The starting design is a 74-residue minibinder that lays its first and fourth helices across the strands and loops of its target, a DUF6916 family protein from Longimicrobium sp.

Target: MPRLGAEPGTYDDFTIDRFLPRVGEVFHVVGEASEPIAILLSEITRLASDDSPIRTRMPFSLVFHAPPGVRLEQQIYRVENPEMEPFDCFLVPIGPDPFGMRFEAVYT

Starting design: MSEAAEVILILMRMAKKVEAEEYGDSSLFDRAIEAIESDDKELAREVAEEAEEEYPDNERMKVFASFLKKMLEQ

In silico complex, binder last:
């Protein structure tokens, strides 16, 4: 019986500690163009200031930078990084800066 | 050169084109690009620190410095 490869991760499975080691790394948006679209994880922000025992995870946001001209809409994209299972990520364009395009993913 | 460094170079070159006028001289971007291309960690650190010292309240220059510092951690 063949066992399929890793299933894509689900939104609720990702904690801030999964992403912290990936700051400064490239992730790839796949399935949108003939080549994967490179986006750089540039920032992680904690959205709460305490270690509440009630909370299931520390809420956080990710900011990715992409080269100028990269156009992603506000939608769910399949994203990959070699150290993580592939995952579906809701990316929101938050406006460019001088370096290029910026996209945010929020995990609460 | 790593893929991350290649992406950072693209971002730096684009920022140089867009922001050179605002910062009054492109030498910080030129030196950042040189540091990344040469894997010169001492130069990268110097440029990042200079950017933070010269432009302490400029959010774009904070991002500039953070890219250089992330390259140093690879």

On helix 1, Glu3 hydrogen-bonds to target His28 and, like Val7, rests on target Val26. Ile10 and Met14 meet target Pro67 and Pro68, and Ala15 forms a backbone hydrogen bond with target Pro98. Binder Leu11, Ala15, Val63, Phe64 and Phe67 surround target Phe99, while binder Lys70 lies against target Val23 and Gly24.

All structures and binding effects here are model predictions, not experimental findings. Each design mutates the incumbent, the best binder so far, and is compared with it.

## Design 1

Q: Is Phe64Tyr a favourable change for binding the target?

A: No, it is predicted to be unfavourable. Phe64, on helix 4, touches target Phe99. Tyrosine adds a hydroxyl that may suit this nonpolar spot poorly, but the variant cannot be placed reliably, so the cause is uncertain.

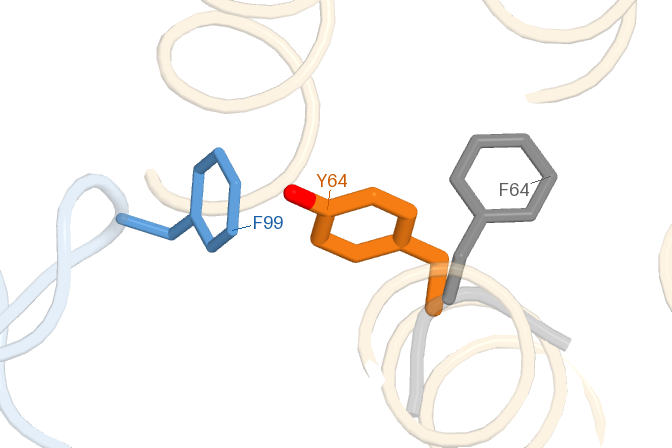
Phe64Tyr beside target Phe99, with the old side chain gray, the new one orange and target residues blue. Each close-up shows one of several predicted models, with close polar atoms joined by dashes; only those that persist from model to model count as bonds in the text.

## Design 2

Q: If Glu3Trp were adopted, would it be worth keeping?

A: No, predicted binding declines. A bulky ring replaces the carboxylate that hydrogen-bonds to target His28. Losing that bond is a plausible cause, though the model finds no dependable binding arrangement.

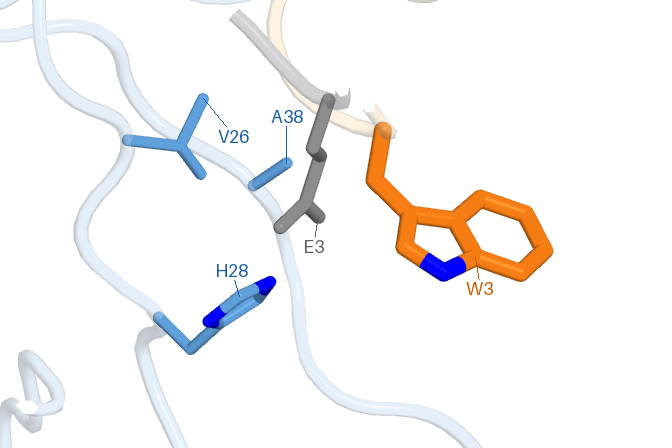
Glu3Trp, overlaid on the earlier design's pose, near target Val26, His28 and Ala38.

## Design 3

Q: Does binding rise after Val63Lys?

A: Yes, it is predicted to rise sharply. Valine offers only nonpolar contact with target Phe99. Lysine keeps that contact and adds a salt bridge to target Asp97, which apparently outweighs the like charge of nearby target Arg102. Binder Leu11 also gains contact with target His65. This design becomes the incumbent.

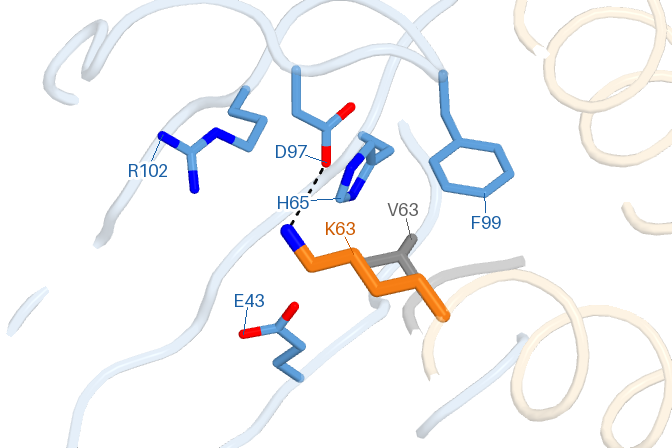
Val63Lys among target Glu43, His65, Asp97, Phe99 and Arg102.

## Design 4

Q: True or false: Glu3Gly/Glu73Phe makes the binder weaker.

A: True, it is predicted to be much weaker. Glycine removes the side chain that meets target Val26 and His28, and it tends to loosen helices. Glu73, on helix 4, only grazes target Val23. With an uncertain pose and both mutations made together, neither can be singled out.

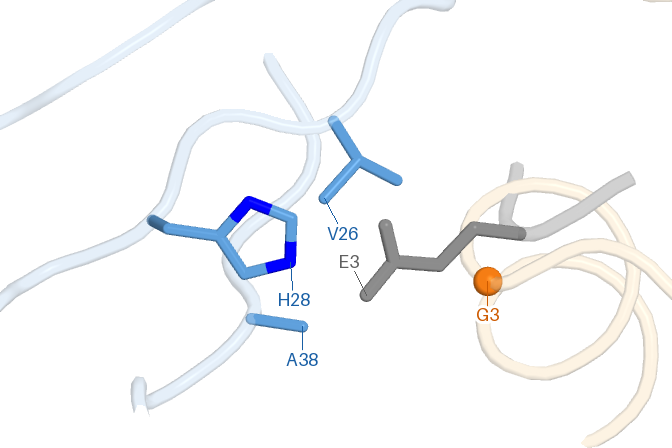
Glu3Gly near target Val26, His28 and Ala38.

## Design 5

Q: Would you call Val18Tyr/Lys70Leu a favourable change?

A: Yes, the prediction is favourable. On helix 1, Tyr18 settles against target Pro98, which valine hardly reaches. On helix 4, Leu70 keeps lysine's contacts with target Gly24 and Ser42 without carrying a charge. Elsewhere, binder Met12 meets target Phe99 and binder Gln74 hydrogen-bonds to the backbone of target Gly24, while binder Arg60 loses its contacts. Either mutation could be responsible, and both pass into the new incumbent.

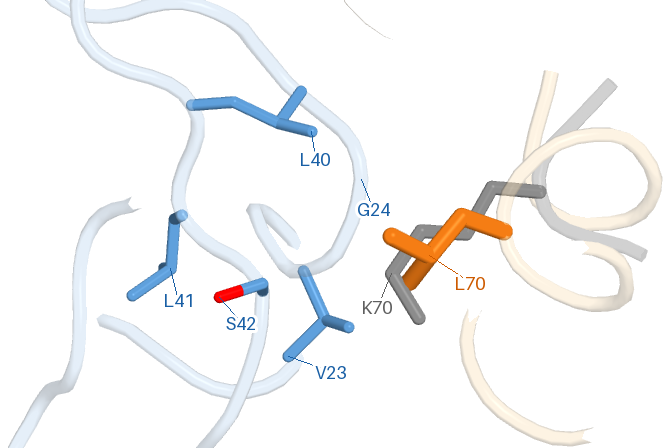
Lys70Leu beside target Val23, Gly24, Leu40, Leu41 and Ser42.

## Design 6

Q: Would Glu3Asn/Met12Val be worth adopting?

A: No, computed binding declines steeply. Asn3 still touches target Val26 but makes no hydrogen bond to His28, and Val12 loses methionine's contact with target Phe99. The backbone bond from binder Ala15 to target Pro98 also disappears. The cost cannot be divided between the mutations.

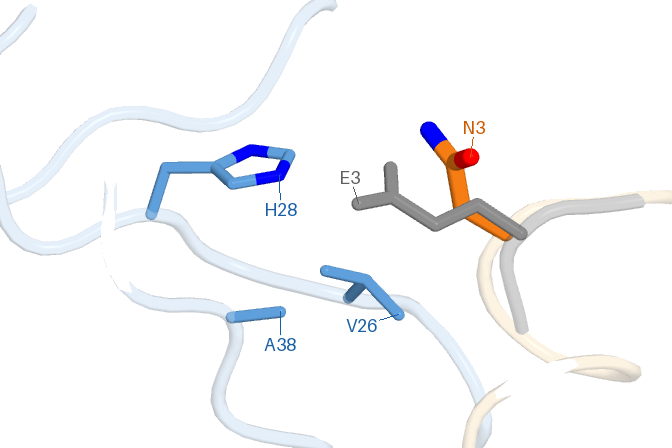
Glu3Asn near target Val26, His28 and Ala38.

## Design 7

Q: Does Glu3Leu raise binding?

A: No, predicted binding falls. Leucine covers target Val26 but cannot hydrogen-bond to His28. Further along helix 1, Leu11 loses target His65 and Ala15 loses its backbone bond, suggesting that Glu3 helps position the whole helix.

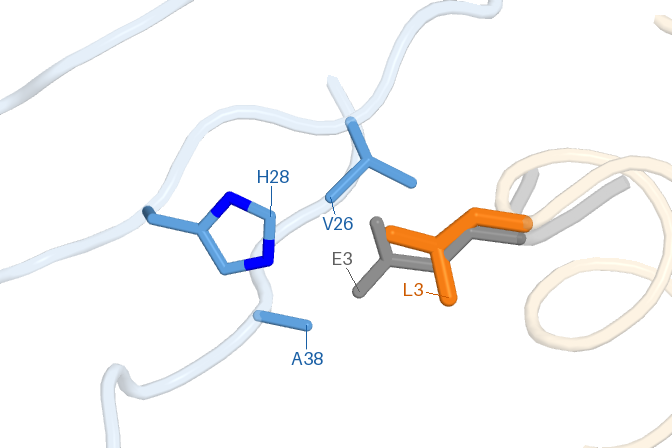
Glu3Leu near target Val26, His28 and Ala38.

## Design 8

Q: True or false: Ala15Leu weakens binding.

A: True, the model expects much weaker binding. Leucine still contacts target Pro98 and Phe99, but the backbone hydrogen bond to Pro98 is gone. The larger side chain probably holds helix 1 too far from this loop.

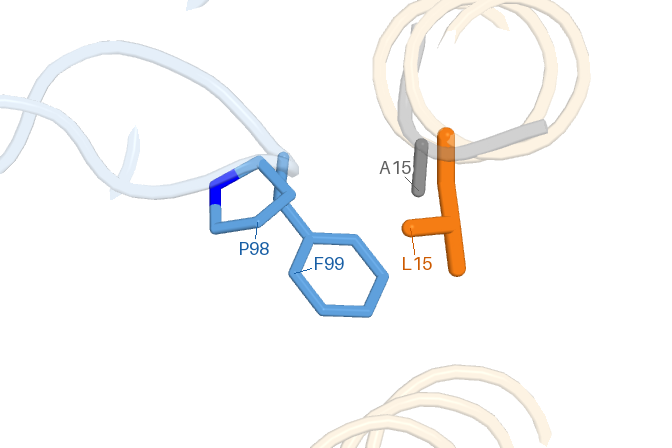
Ala15Leu against target Pro98 and Phe99.

## Design 9

Q: Could you say whether Lys63Leu is favourable?

A: It is predicted to be unfavourable. Leucine lies against target Phe99 and avoids the like charge of target Arg102, but gives up the salt bridge to target Asp97. As with the original valine, nonpolar contact seems a poor substitute for that charge pair.

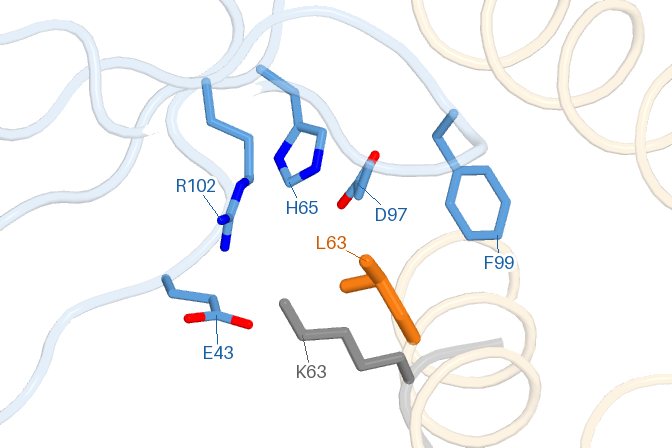
Lys63Leu among target Glu43, His65, Asp97, Phe99 and Arg102.

## Design 10

Q: If Glu3Thr were adopted, would it be worth keeping?

A: No, modelled binding drops substantially. Threonine touches target Val26, but its hydroxyl is probably too close to the backbone to reach His28. Binder Leu11 again loses target His65, and binder Ala15 its bond to target Pro98.

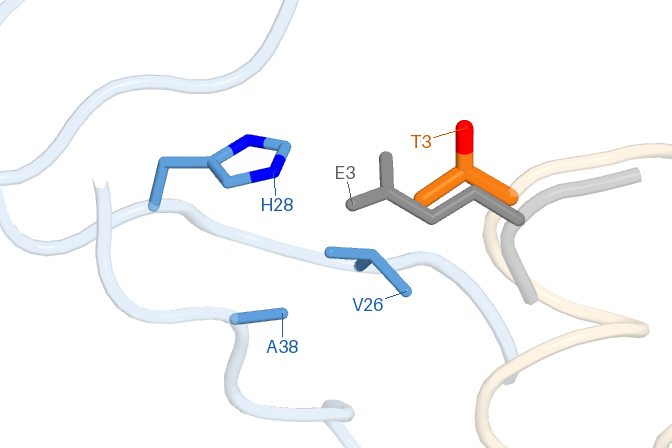
Glu3Thr near target Val26, His28 and Ala38.

## Design 11

Q: Does binding rise after Gln74Asn?

A: No, it is predicted to stay about level. At the binder's tail, the shorter amide loses the hydrogen bond to the backbone of target Gly24 and only brushes Gly24 and Glu25. That bond appears to contribute little, and the incumbent keeps Gln74.

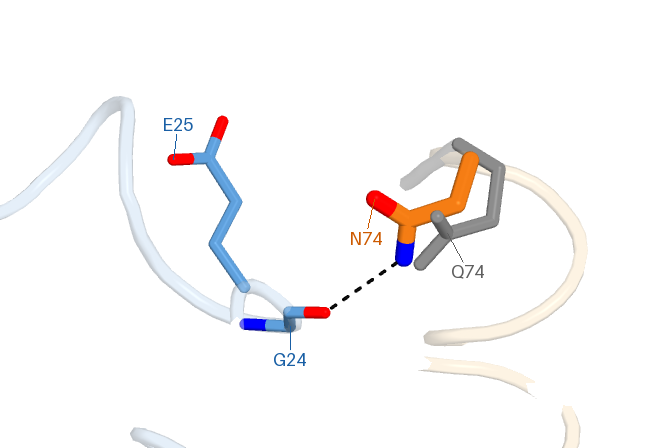
Gln74Asn beside target Gly24 and Glu25.

## Design 12

Q: True or false: Glu3Asp makes the binder weaker.

A: True, and the predicted loss is large. Aspartate keeps the charge and the contact with target Val26, yet the hydrogen bond to His28 is lost. Being one carbon shorter seems enough to break it, so reach appears to matter here.

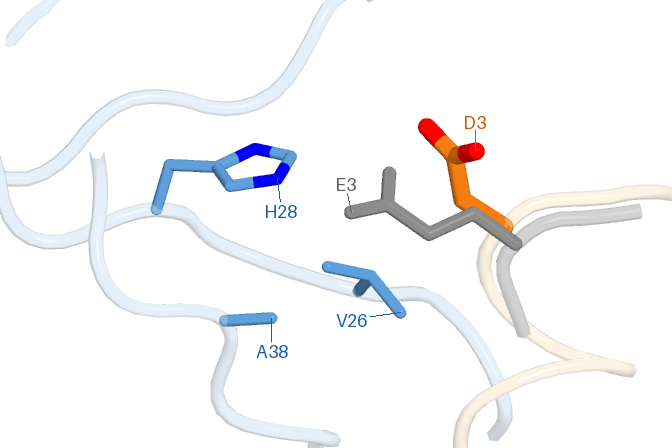
Glu3Asp near target Val26, His28 and Ala38.

## Design 13

Q: Is Met12Phe/Lys63Arg a favourable change?

A: No, the prediction is unfavourable. Phe12 touches target Phe99 as methionine does, and Arg63 bridges to target Glu43 as well as Asp97. However, binder Leu11 loses target His65 and binder Phe67 loses target Leu40. The added bulk may disturb neighbouring packing, but this design alone cannot show which mutation is responsible.

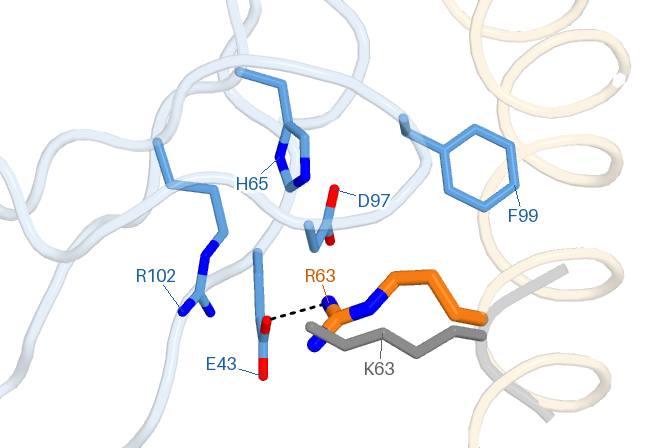
Lys63Arg among target Glu43, His65, Asp97, Phe99 and Arg102.

## Design 14

Q: Would Phe64His be worth keeping?

A: No, binding is expected to decline. In this incumbent, either ring only skims target Phe99, so the contacts do not explain the loss. A more polar ring may pack less well within the binder itself.

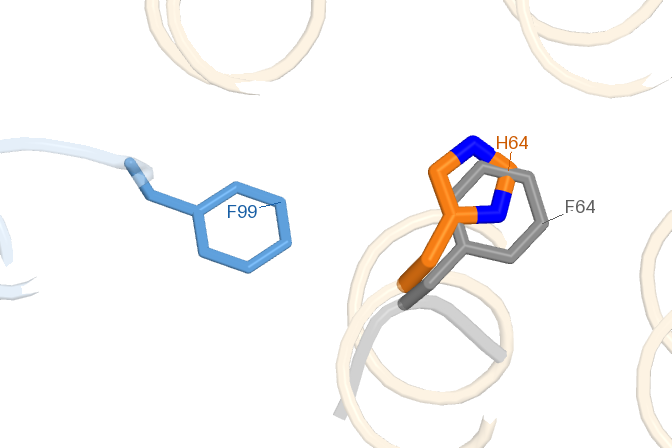
Phe64His beside target Phe99.

## Design 15

Q: Does binding go up with Arg60Lys/Phe64Trp?

A: No, computed binding falls. Neither arginine nor lysine at position 60, on helix 4, holds the target steadily here. Trp64 makes fuller contact with target Phe99, and binder Glu73 gains target Val23. These gains leave the decline unexplained, and neither mutation is tested alone.

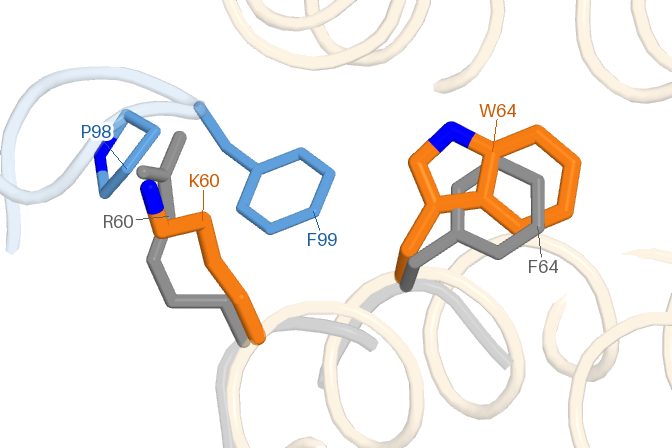
Arg60Lys/Phe64Trp near target Pro98 and Phe99.

## Design 16

Q: True or false: Lys63Arg on its own weakens binding.

A: False, predicted binding barely shifts. Arginine keeps the salt bridge to target Asp97, adds one to Glu43 and touches His65 and Phe99, while still lying near target Arg102. Either long, positive side chain seems to serve, which points to Met12Phe, alone or in combination, as the liability in design 13. The incumbent keeps Lys63.

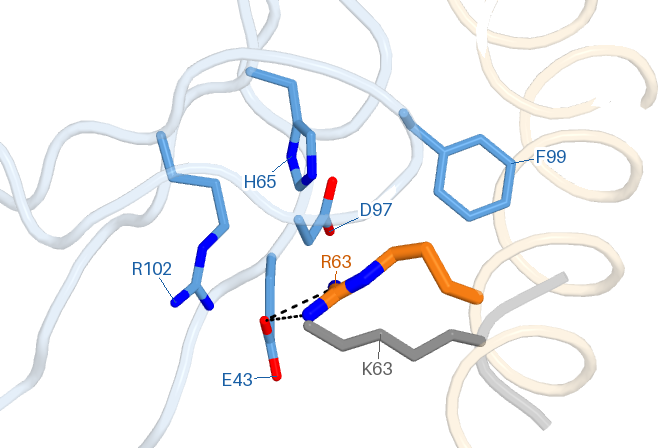
Lys63Arg with target Glu43, His65, Asp97, Phe99 and Arg102.

## Design 17

Q: Would you call Met14Asn a favourable change?

A: Yes, it is predicted to be favourable. Asparagine keeps methionine's contact with target Pro68 and adds hydrogen bonds to the backbone of target Pro98 and Phe99. Its amide probably helps by tying helix 1 to that loop. Binder Arg60 and Phe64 also settle against target Phe99, as binder Met12 loses touch with it. This design becomes the incumbent.

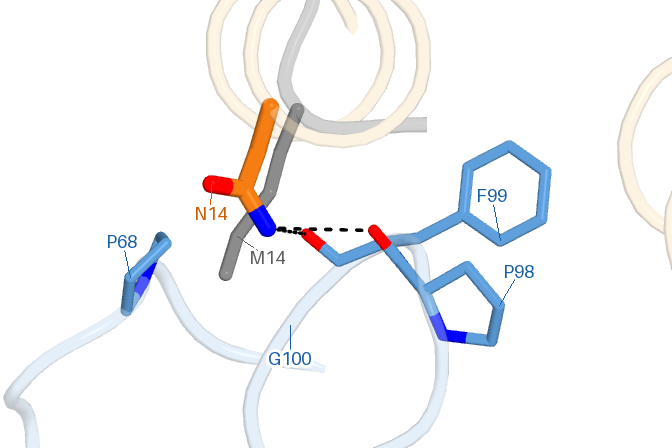
Met14Asn among target Pro68, Pro98, Phe99 and Gly100.

## Design 18

Q: If Leu11Ile were adopted, would it be worth keeping?

A: No, predicted binding declines. Isoleucine keeps the contacts with target His65 and Phe99 and adds Ala66. However, binder Asn14 loses its bond to target Phe99, and binder Ala15 its bond to target Pro98. Branching next to the backbone may nudge helix 1 out of position.

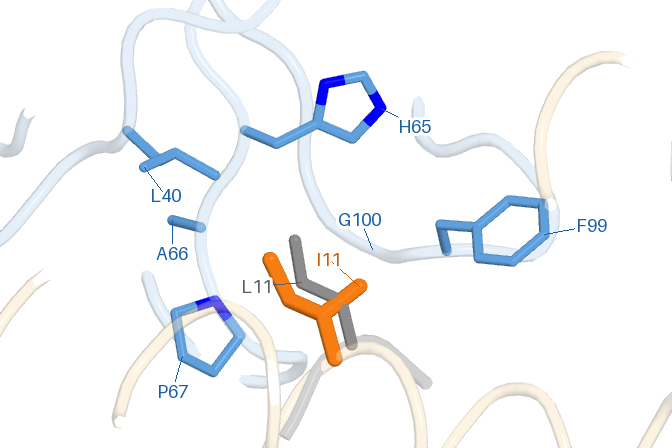
Leu11Ile among target Leu40, His65, Ala66, Pro67, Phe99 and Gly100.

## The final design

The best design overall is design 17, which carries Met14Asn/Val18Tyr/Val63Lys/Lys70Leu. It is predicted to bind far better than the starting design, and its interface is modelled with confidence.

Final design: MSEAAEVILILMRNAKKYEAEEYGDSSLFDRAIEAIESDDKELAREVAEEAEEEYPDNERMKKFASFLKLMLEQ

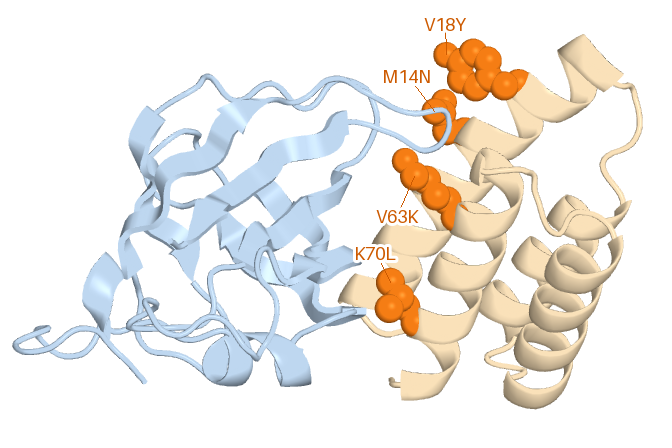
The final complex, with the target pale blue, the binder pale orange and side chains that differ from the start as orange spheres.

## What this target wants

The predictions favour a binder that grips the target loop from Asp97 to Phe99. Nonpolar side chains at binder positions 11, 64 and 67 surround target Phe99, with leucine preferred to isoleucine at 11 and phenylalanine to tyrosine or histidine at 64. Asparagine at 14 and a small alanine at 15 support hydrogen bonds to the loop's backbone. Position 63 wants lysine or arginine to pair with target Asp97.

Away from that loop, the predictions favour glutamate at binder position 3, long enough to hydrogen-bond to target His28. Tyr18 and Leu70 are supported only as a pair, and the tail's hydrogen bond at 74 looks dispensable. The changes to avoid are replacing Glu3, even with aspartate, adding bulk at 15, making 63 nonpolar, and gaining contacts at the cost of the backbone bonds to target Pro98 and Phe99.